# Shaping a nanobody against a Clostridium innocuum aminotransferase-family enzyme

A phenylalanine, preceded by a histidine and a proline in a short loop, marked the binding site on the target, an aminotransferase class I/II-fold pyridoxal phosphate-dependent enzyme from Clostridium innocuum. The binder was a 118-residue nanobody. All structures and binding outcomes here were predictions, with no measurements behind them.

Target sequence (possibly a single domain): MDGGEGLAEGFEPLHQCQQKTAQHYLKTQLPELHAVESQATYLLWIDCHVLHPFVDQFCDFLHKEHGLLVSKGSAYGKSGEDFIRINIACPNALMRTGLKRLSKGYRAFTKQFSECR

Starting nanobody: EVQLVESGGGLVQPGGSLRLSCAASGYSISDLIPGWYRQAPGKGREFVAAITWTGLTSYADSVKGRFTISRDNSKNTVYLQMNSLRAEDTAVYYCAARFLLAGRFDYWGQGTQVTVSS

Predicted starting complex, target first:
Amino acid sequence: MDGGEGLAEGFEPLHQCQQKTAQHYLKTQLPELHAVESQATYLLWIDCHVLHPFVDQFCDFLHKEHGLLVSKGSAYGKSGEDFIRINIACPNALMRTGLKRLSKGYRAFTKQFSECR
Amino acid sequence: EVQLVESGGGLVQPGGSLRLSCAASGYSISDLIPGWYRQAPGKGREFVAAITWTGLTSYADSVKGRFTISRDNSKNTVYLQMNSLRAEDTAVYYCAARFLLAGRFDYWGQGTQVTVSS
């Protein structure tokens, strides 16, 4: 029976825990995109500079083809044009589904960059 | 070595049109993402347009609806059709290219001057 020191892991606010889960997923499953921690822990900012200058088009593609709605960083000025923002104030299972759609959508979108499918 | 050579720049009146060409050599544009940037005097280089292999385009907001990027892979050439030109479009226009997923444009032409003046 385990006990003791593990209590700290279970008591982080939900948004901080989901931030860490999302960052781990990106590092392991989608390392080309980089999560940026923010003061608003219910928002996940993702650096998509590898897709420059097609990040807005990537957002539209995710919505239309993979059912994932993300915020375009370009709406927040020129400095945000290569970023997207995801609201993670949702149940953990729904967040994981969104991250899987992001990963699949990224792989499908980048096929548009080359003559191979 | 990738070489990019622009042509088609010049002096034009406001409301006029120009078509820029960028001939690539040393590498096929089918293996690159080509684009156009511009630099007005005293300003930094500004994104104008880019196009993928499949024909997906991206434009700066300042040129949407007036400029059209296109590619002719058989001629290894990229074009920028510029319509309804304005004084603020005056700049040196650079053809640029990046490798697919590199995340930045690494190859640049020498530039061609576009001057919009009455």

Numbering ran sequentially along each chain, not by an antibody scheme, and all mutations were in the binder. Initially, its CDR2 loop lay against target Pro53, Phe54 and Phe113, while CDR3 reached target residues from Val50 to Ser114.

## Round 1

The binder with p.Ile51Leu + p.Gly103Ser + p.Phe105Asp was predicted to fall far short of the current lead, the starting design. No reliable complex emerged. In CDR3, Phe105 had rested on target Pro53, a nonpolar contact that aspartate would imitate poorly. Gly103 and CDR2 Ile51 had only grazed the target.

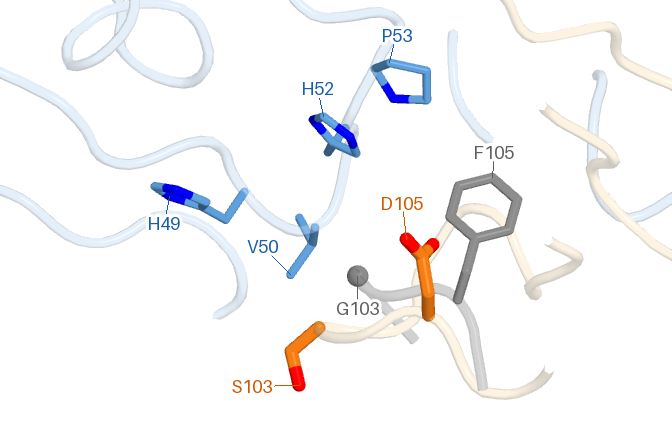
Binder p.Phe105Asp and p.Gly103Ser near target His49, Val50, His52 and Pro53, with old side chains gray, new ones orange and target residues blue. The close-ups each come from a single predicted structure, whose polar contacts are dashed; the discussion ignores those that don't recur across predictions.

## Round 2

When p.Thr52Ser + p.Ser58Phe + p.Leu100Pro was introduced, predicted binding declined steeply, and the binder's placement became uncertain. Ser58 in CDR2 had hydrogen-bonded to the backbone of target Pro53, which a phenylalanine side chain cannot do. The contacts of Thr52 and Leu100 with target Phe113 were also at stake.

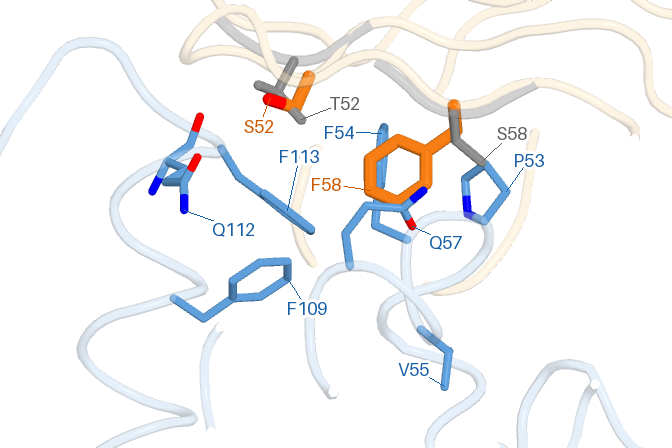
Binder p.Ser58Phe and p.Thr52Ser, laid onto the earlier pose, near target Pro53, Phe54 and Phe113.

## Round 3

It seemed that p.Ile51Pro + p.Leu56Arg + p.Ser58Ala left predicted affinity much lower. No dependable binding mode was found. Alanine removed the Ser58 hydroxyl, and arginine put a charge where CDR2 Leu56 had lain against target Phe54, Gln57 and Phe109. Proline may also have distorted the strand leading into CDR2.

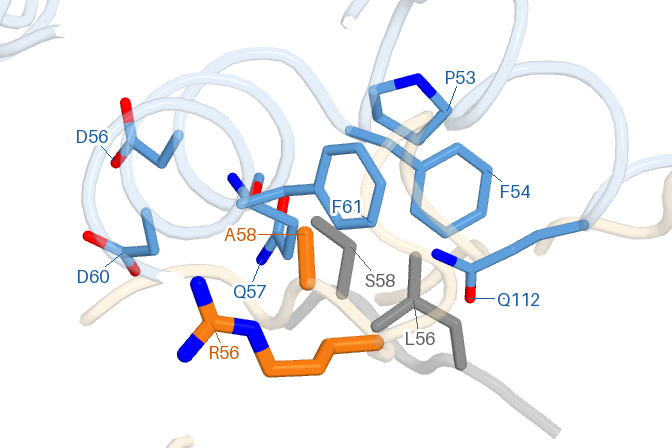
Binder p.Ser58Ala and p.Leu56Arg, laid onto the earlier pose, near target Pro53, Phe54 and Gln57.

## Round 4

Modelled binding after p.Ala50Glu + p.Thr52Gln + p.Gly103Thr deteriorated sharply, leaving no trustworthy structure. Ala50 in CDR2 had fitted against target Pro53 and Phe54, whose rings offered no partner for a carboxylate. That mismatch was plausible but inseparable from the other mutations.

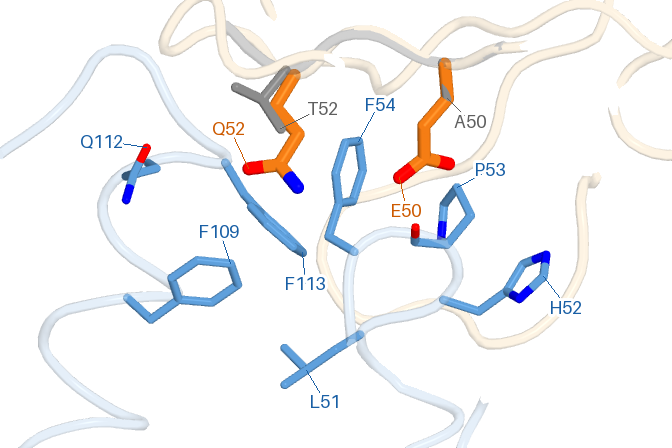
Binder p.Thr52Gln and p.Ala50Glu, laid onto the earlier pose, near target Pro53, Phe54 and Gln112.

## Round 5

The p.Trp53Arg + p.Arg98Thr + p.Ala102Arg variant was predicted to engage the target more strongly, and became the current lead. In CDR2, Trp53 had leaned on target Ser114 and Glu115, whereas Arg53 hydrogen-bonded to the Gln112 backbone. In CDR3, Thr98 gave up arginine's bonds to the target Val50 and His52 backbone, and Arg102 brushed Val50.

Elsewhere, binder Leu101 gained contact with target Leu51 and Phe54, and Ser58 bonded to target Gln57, although some CDR2 contacts with target Pro53 and Gln112 lapsed. Better burial of Leu101 may have outweighed the losses.

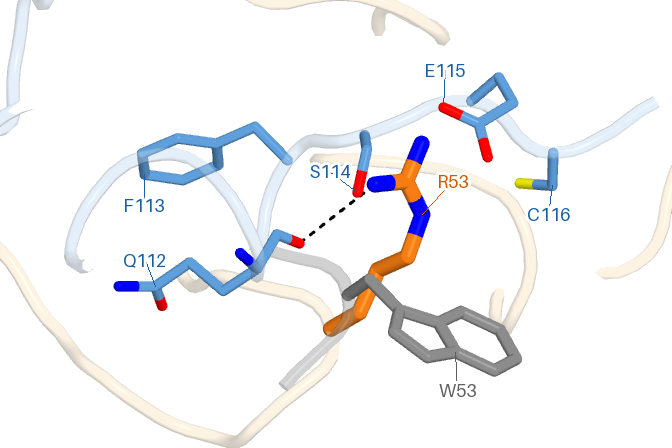
Binder p.Trp53Arg beside target Gln112, Ser114 and Glu115.

## Round 6

In the modelled complex, the p.Thr52Pro + p.Leu100Pro + p.Phe105Val variant bound less favorably than the current lead. Pro52 kept target Phe54 but lost Phe113 and a hydrogen bond to Gln112. Val105 no longer reached target Pro53, and Leu101 left target Leu51 and Phe54. Closer contact between Pro100 and target Phe113 apparently did not compensate.

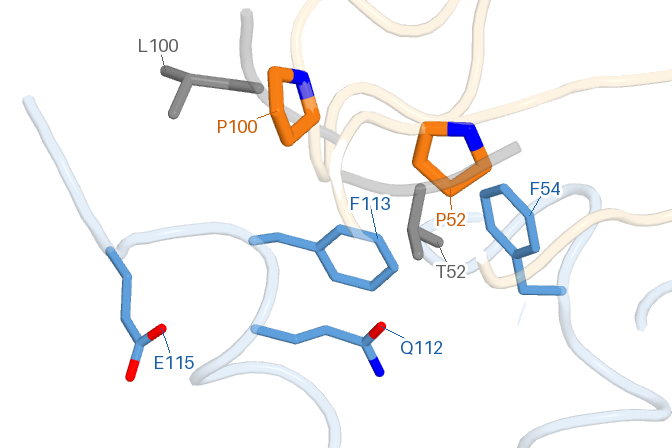
Binder p.Thr52Pro and p.Leu100Pro near target Phe54, Gln112 and Phe113.

## Round 7

The binder with p.Ala50Ile + p.Thr52Leu + p.Gly103Gln badly underperformed the current lead in prediction and could not be placed reliably. The backbone of Gly103 had been hydrogen-bonding to target His49 and Val50, a close approach that a side chain might obstruct. Isoleucine may also have crowded target Phe54, and Leu52 lacked threonine's hydroxyl.

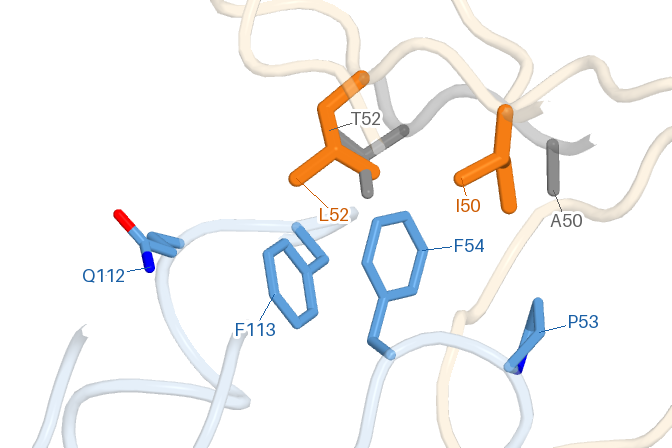
Binder p.Thr52Leu and p.Ala50Ile near target Pro53, Phe54 and Phe113.

## Round 8

When p.Leu56Tyr + p.Leu101Arg + p.Phe105Leu was introduced, computed binding fell greatly, with no credible complex. Leu101 had nestled among target Leu51, Phe54 and Phe113, where burying a charge would probably be costly. The contacts of Leu56 with target Phe109 and of Phe105 with target Pro53 were also put at risk.

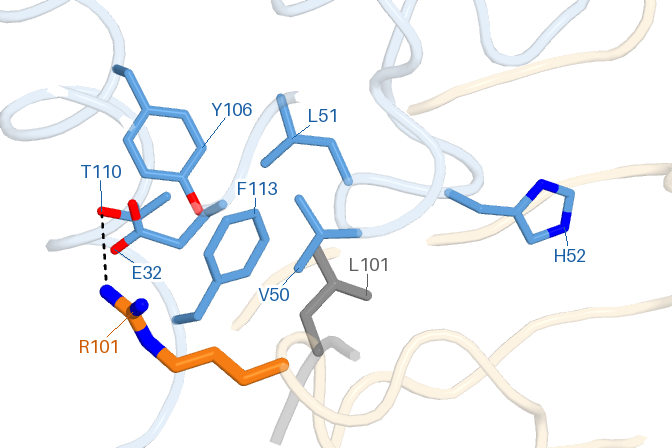
Binder p.Leu101Arg near target Leu51, His52 and Phe113.

## Round 9

It appeared that p.Asp31Glu + p.Thr57His + p.Arg102Leu lowered predicted affinity. Glu31 in CDR1 newly skimmed target Cys116 and Arg117, the His57 backbone in CDR2 bonded to target Gln57, and Leu102 brushed target Val50 as arginine had. These contacts did not explain the decline.

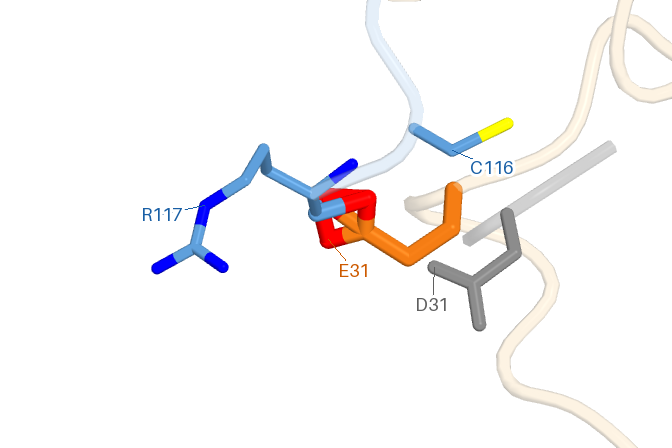
Binder p.Asp31Glu beside target Cys116 and Arg117.

## Round 10

Predicted binding after p.Ala50Leu + p.Ser58Thr + p.Gly103Thr worsened greatly, and the model settled on no clear arrangement. Each mutation enlarged a small residue lying close to the target. Threonine retained a hydroxyl at 58, but its methyl group may have disturbed the bonds to target Pro53 and Gln57.

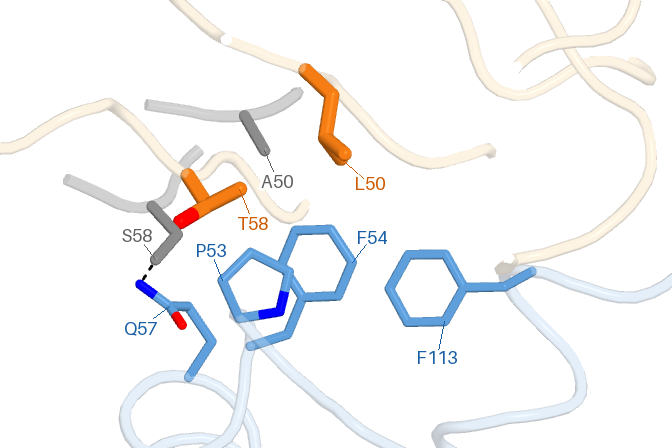
Binder p.Ser58Thr and p.Ala50Leu near target Pro53, Phe54 and Gln57.

## Round 11

The p.Asp31Arg + p.Thr52Ser + p.Leu100Tyr variant was expected to engage the target more strongly, and took over as the current lead. Ser52 stayed against target Phe54 and Phe113 but lost the bond to Gln112. Arg31 grazed target Cys116, and Tyr100, like leucine, only skimmed Phe113. The benefit may have been indirect: Arg53 gained a bond to the target Ser114 backbone, Thr57 bonded to target Gln57, and Leu56 met target Phe54.

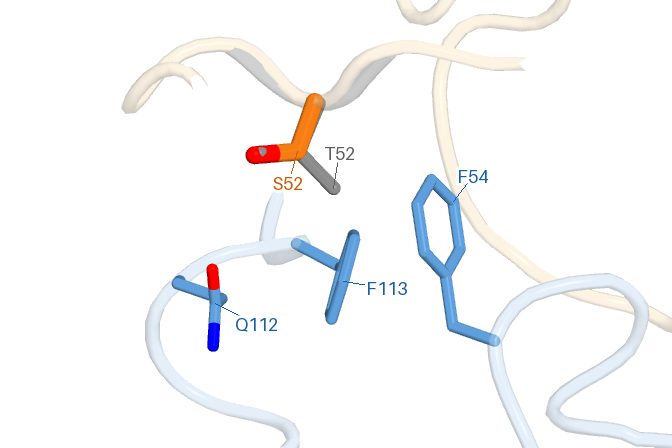
Binder p.Thr52Ser near target Phe54, Gln112 and Phe113.

## Round 12

In the computed complex, the p.Tyr100Trp + p.Leu101Tyr + p.Arg102Ser variant bound far less favorably than the current lead. Trp100 and Ser102 remained peripheral. Tyr101 gained target Val50 and His52 and bonded to the Leu51 and His52 backbone, but lost Phe54. The new contacts may not have repaid the loss of leucine's nonpolar fit.

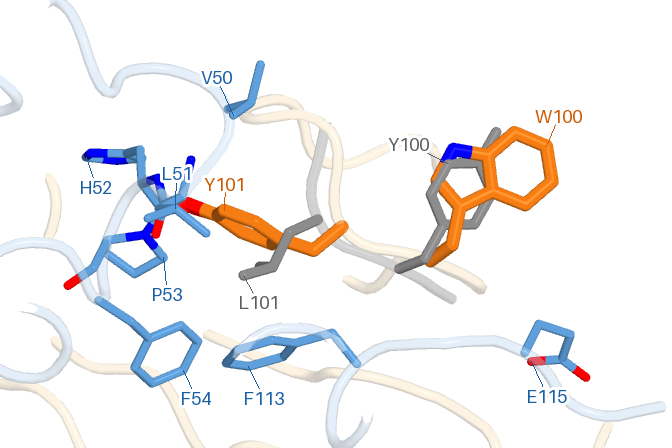
Binder p.Leu101Tyr and p.Tyr100Trp near target Leu51, His52, Phe54 and Phe113.

## Round 13

The binder with p.Ala50Met + p.Gly103Ser + p.Phe105Leu was predicted to underperform the current lead. Met50 reached both target Pro53 and Phe54, but Ser103 lost the backbone bond to target Val50, and Leu105 lost Pro53. Framework Tyr37 and Phe47 also released target His52, suggesting a looser hold on this loop.

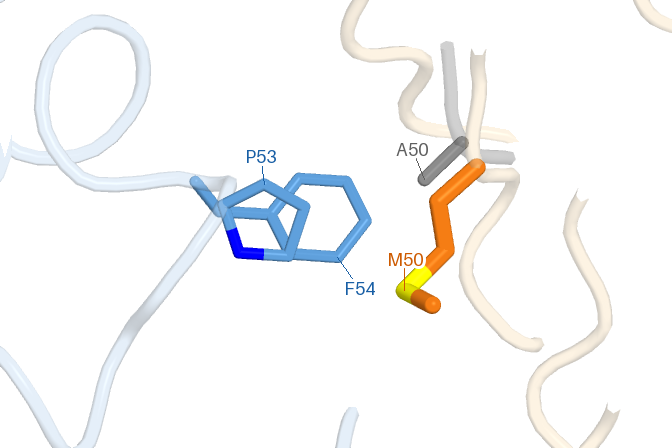
Binder p.Ala50Met beside target Pro53 and Phe54.

## Round 14

When p.Arg53Trp + p.Leu101Phe + p.Arg102Tyr was introduced, predicted binding declined drastically, and no convincing complex formed. Restoring tryptophan removed the arginine that had bonded to the target Phe113 and Ser114 backbone. Phenylalanine kept position 101 nonpolar, so any harm there probably arose from shape. Arg102 had made only glancing contact.

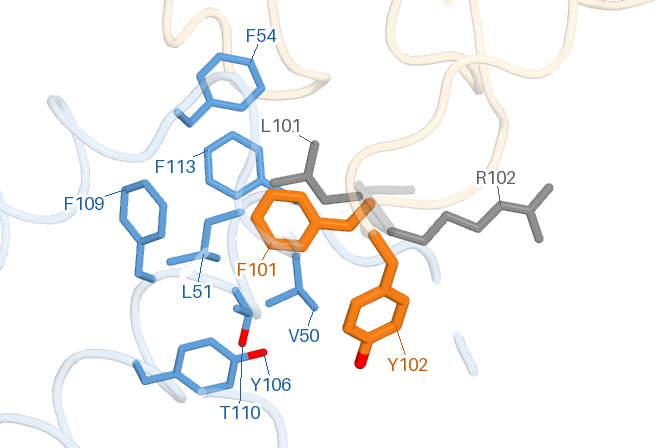
Binder p.Leu101Phe and p.Arg102Tyr near target Val50, Leu51, Phe54 and Phe113.

## Round 15

It seemed that p.Pro34Leu + p.Ser52His + p.Phe99Lys raised predicted affinity, and this variant became the current lead. His52 of the binder kept contact with target Phe54 and Phe113 and added a hydrogen bond to the Phe113 backbone, while Arg53 lost its own. Thr54 and Leu56 also met target Phe113, though Leu56 left Phe109.

Neither CDR1 Leu34 nor CDR3 Lys99 touched the target consistently, whereas Phe99 had contacted Glu115. Histidine, combining a flat ring with hydrogen bonding, was a plausible contributor but was not tested alone.

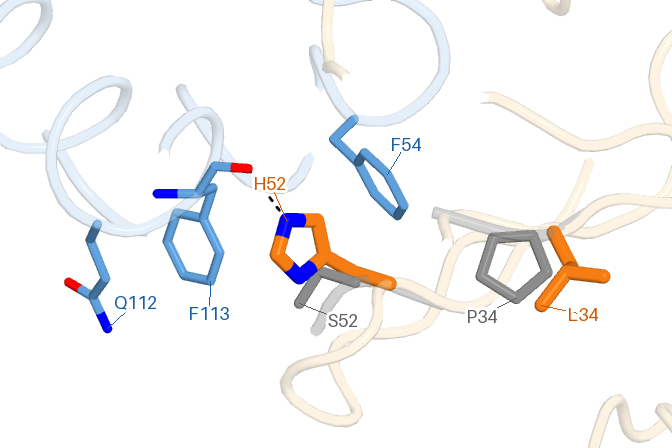
Binder p.Ser52His and p.Pro34Leu, shown with target Phe54, Gln112 and Phe113.

## Round 16

Computed binding after p.Ser58Asp + p.Arg102Ser + p.Phe105Leu deteriorated severely, leaving the binder's orientation unresolved. Aspartate could not donate Ser58's hydrogen bond to the target Pro53 backbone, and it brought charge beside Phe54. The ring that had covered Pro53 from position 105 was also gone.

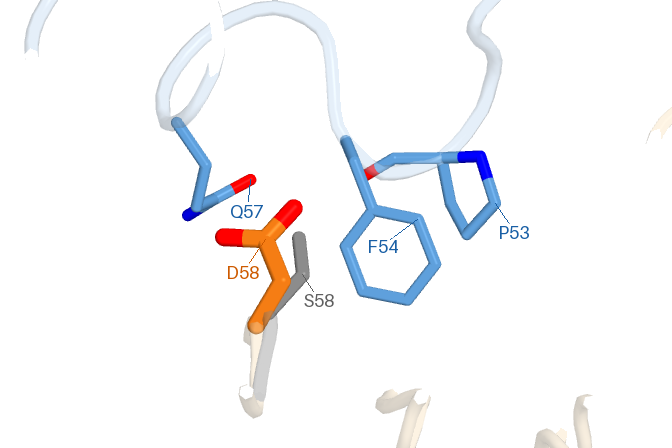
Binder p.Ser58Asp, laid onto the earlier pose, near target Pro53, Phe54 and Gln57.

## The final design

The best design came from round 15 and carried forward the mutations of rounds 5 and 11, with histidine superseding serine at 52. It had a confidently modelled interface and was predicted to bind far better than the starting nanobody.

Final sequence: EVQLVESGGGLVQPGGSLRLSCAASGYSISRLILGWYRQAPGKGREFVAAIHRTGLTSYADSVKGRFTISRDNSKNTVYLQMNSLRAEDTAVYYCAATKYLRGRFDYWGQGTQVTVSS

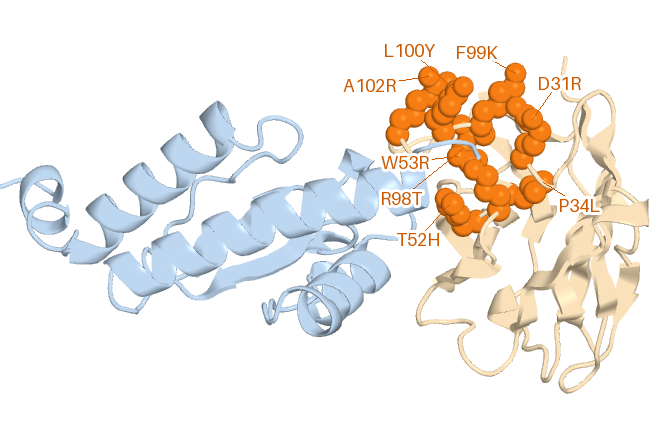
The final complex, with the target pale blue, the binder pale orange and side chains differing from the start as orange spheres.

## What the target favored

The predictions favored nonpolar cover for target Pro53, Phe54 and Phe113, bordered by hydrogen bonds to the target backbone. On the binder, this meant leucine at 56 and 101, phenylalanine at 105, and histidine at 52 against both target phenylalanines. Small residues were preferred at close approaches: alanine at 50, serine at 58 for target Pro53 and Gln57, and glycine at 103 for His49 and Val50. Framework Tyr37 and Phe47 held target His52, and Glu46 paired with target Lys78.

The predictions argued against enlarging positions 50, 58 or 103, removing the Ser58 hydroxyl or Phe105 ring, and placing charged or aromatic residues at 56 or 101. Because mutations always came in groups, these preferences remained inferences about individual positions.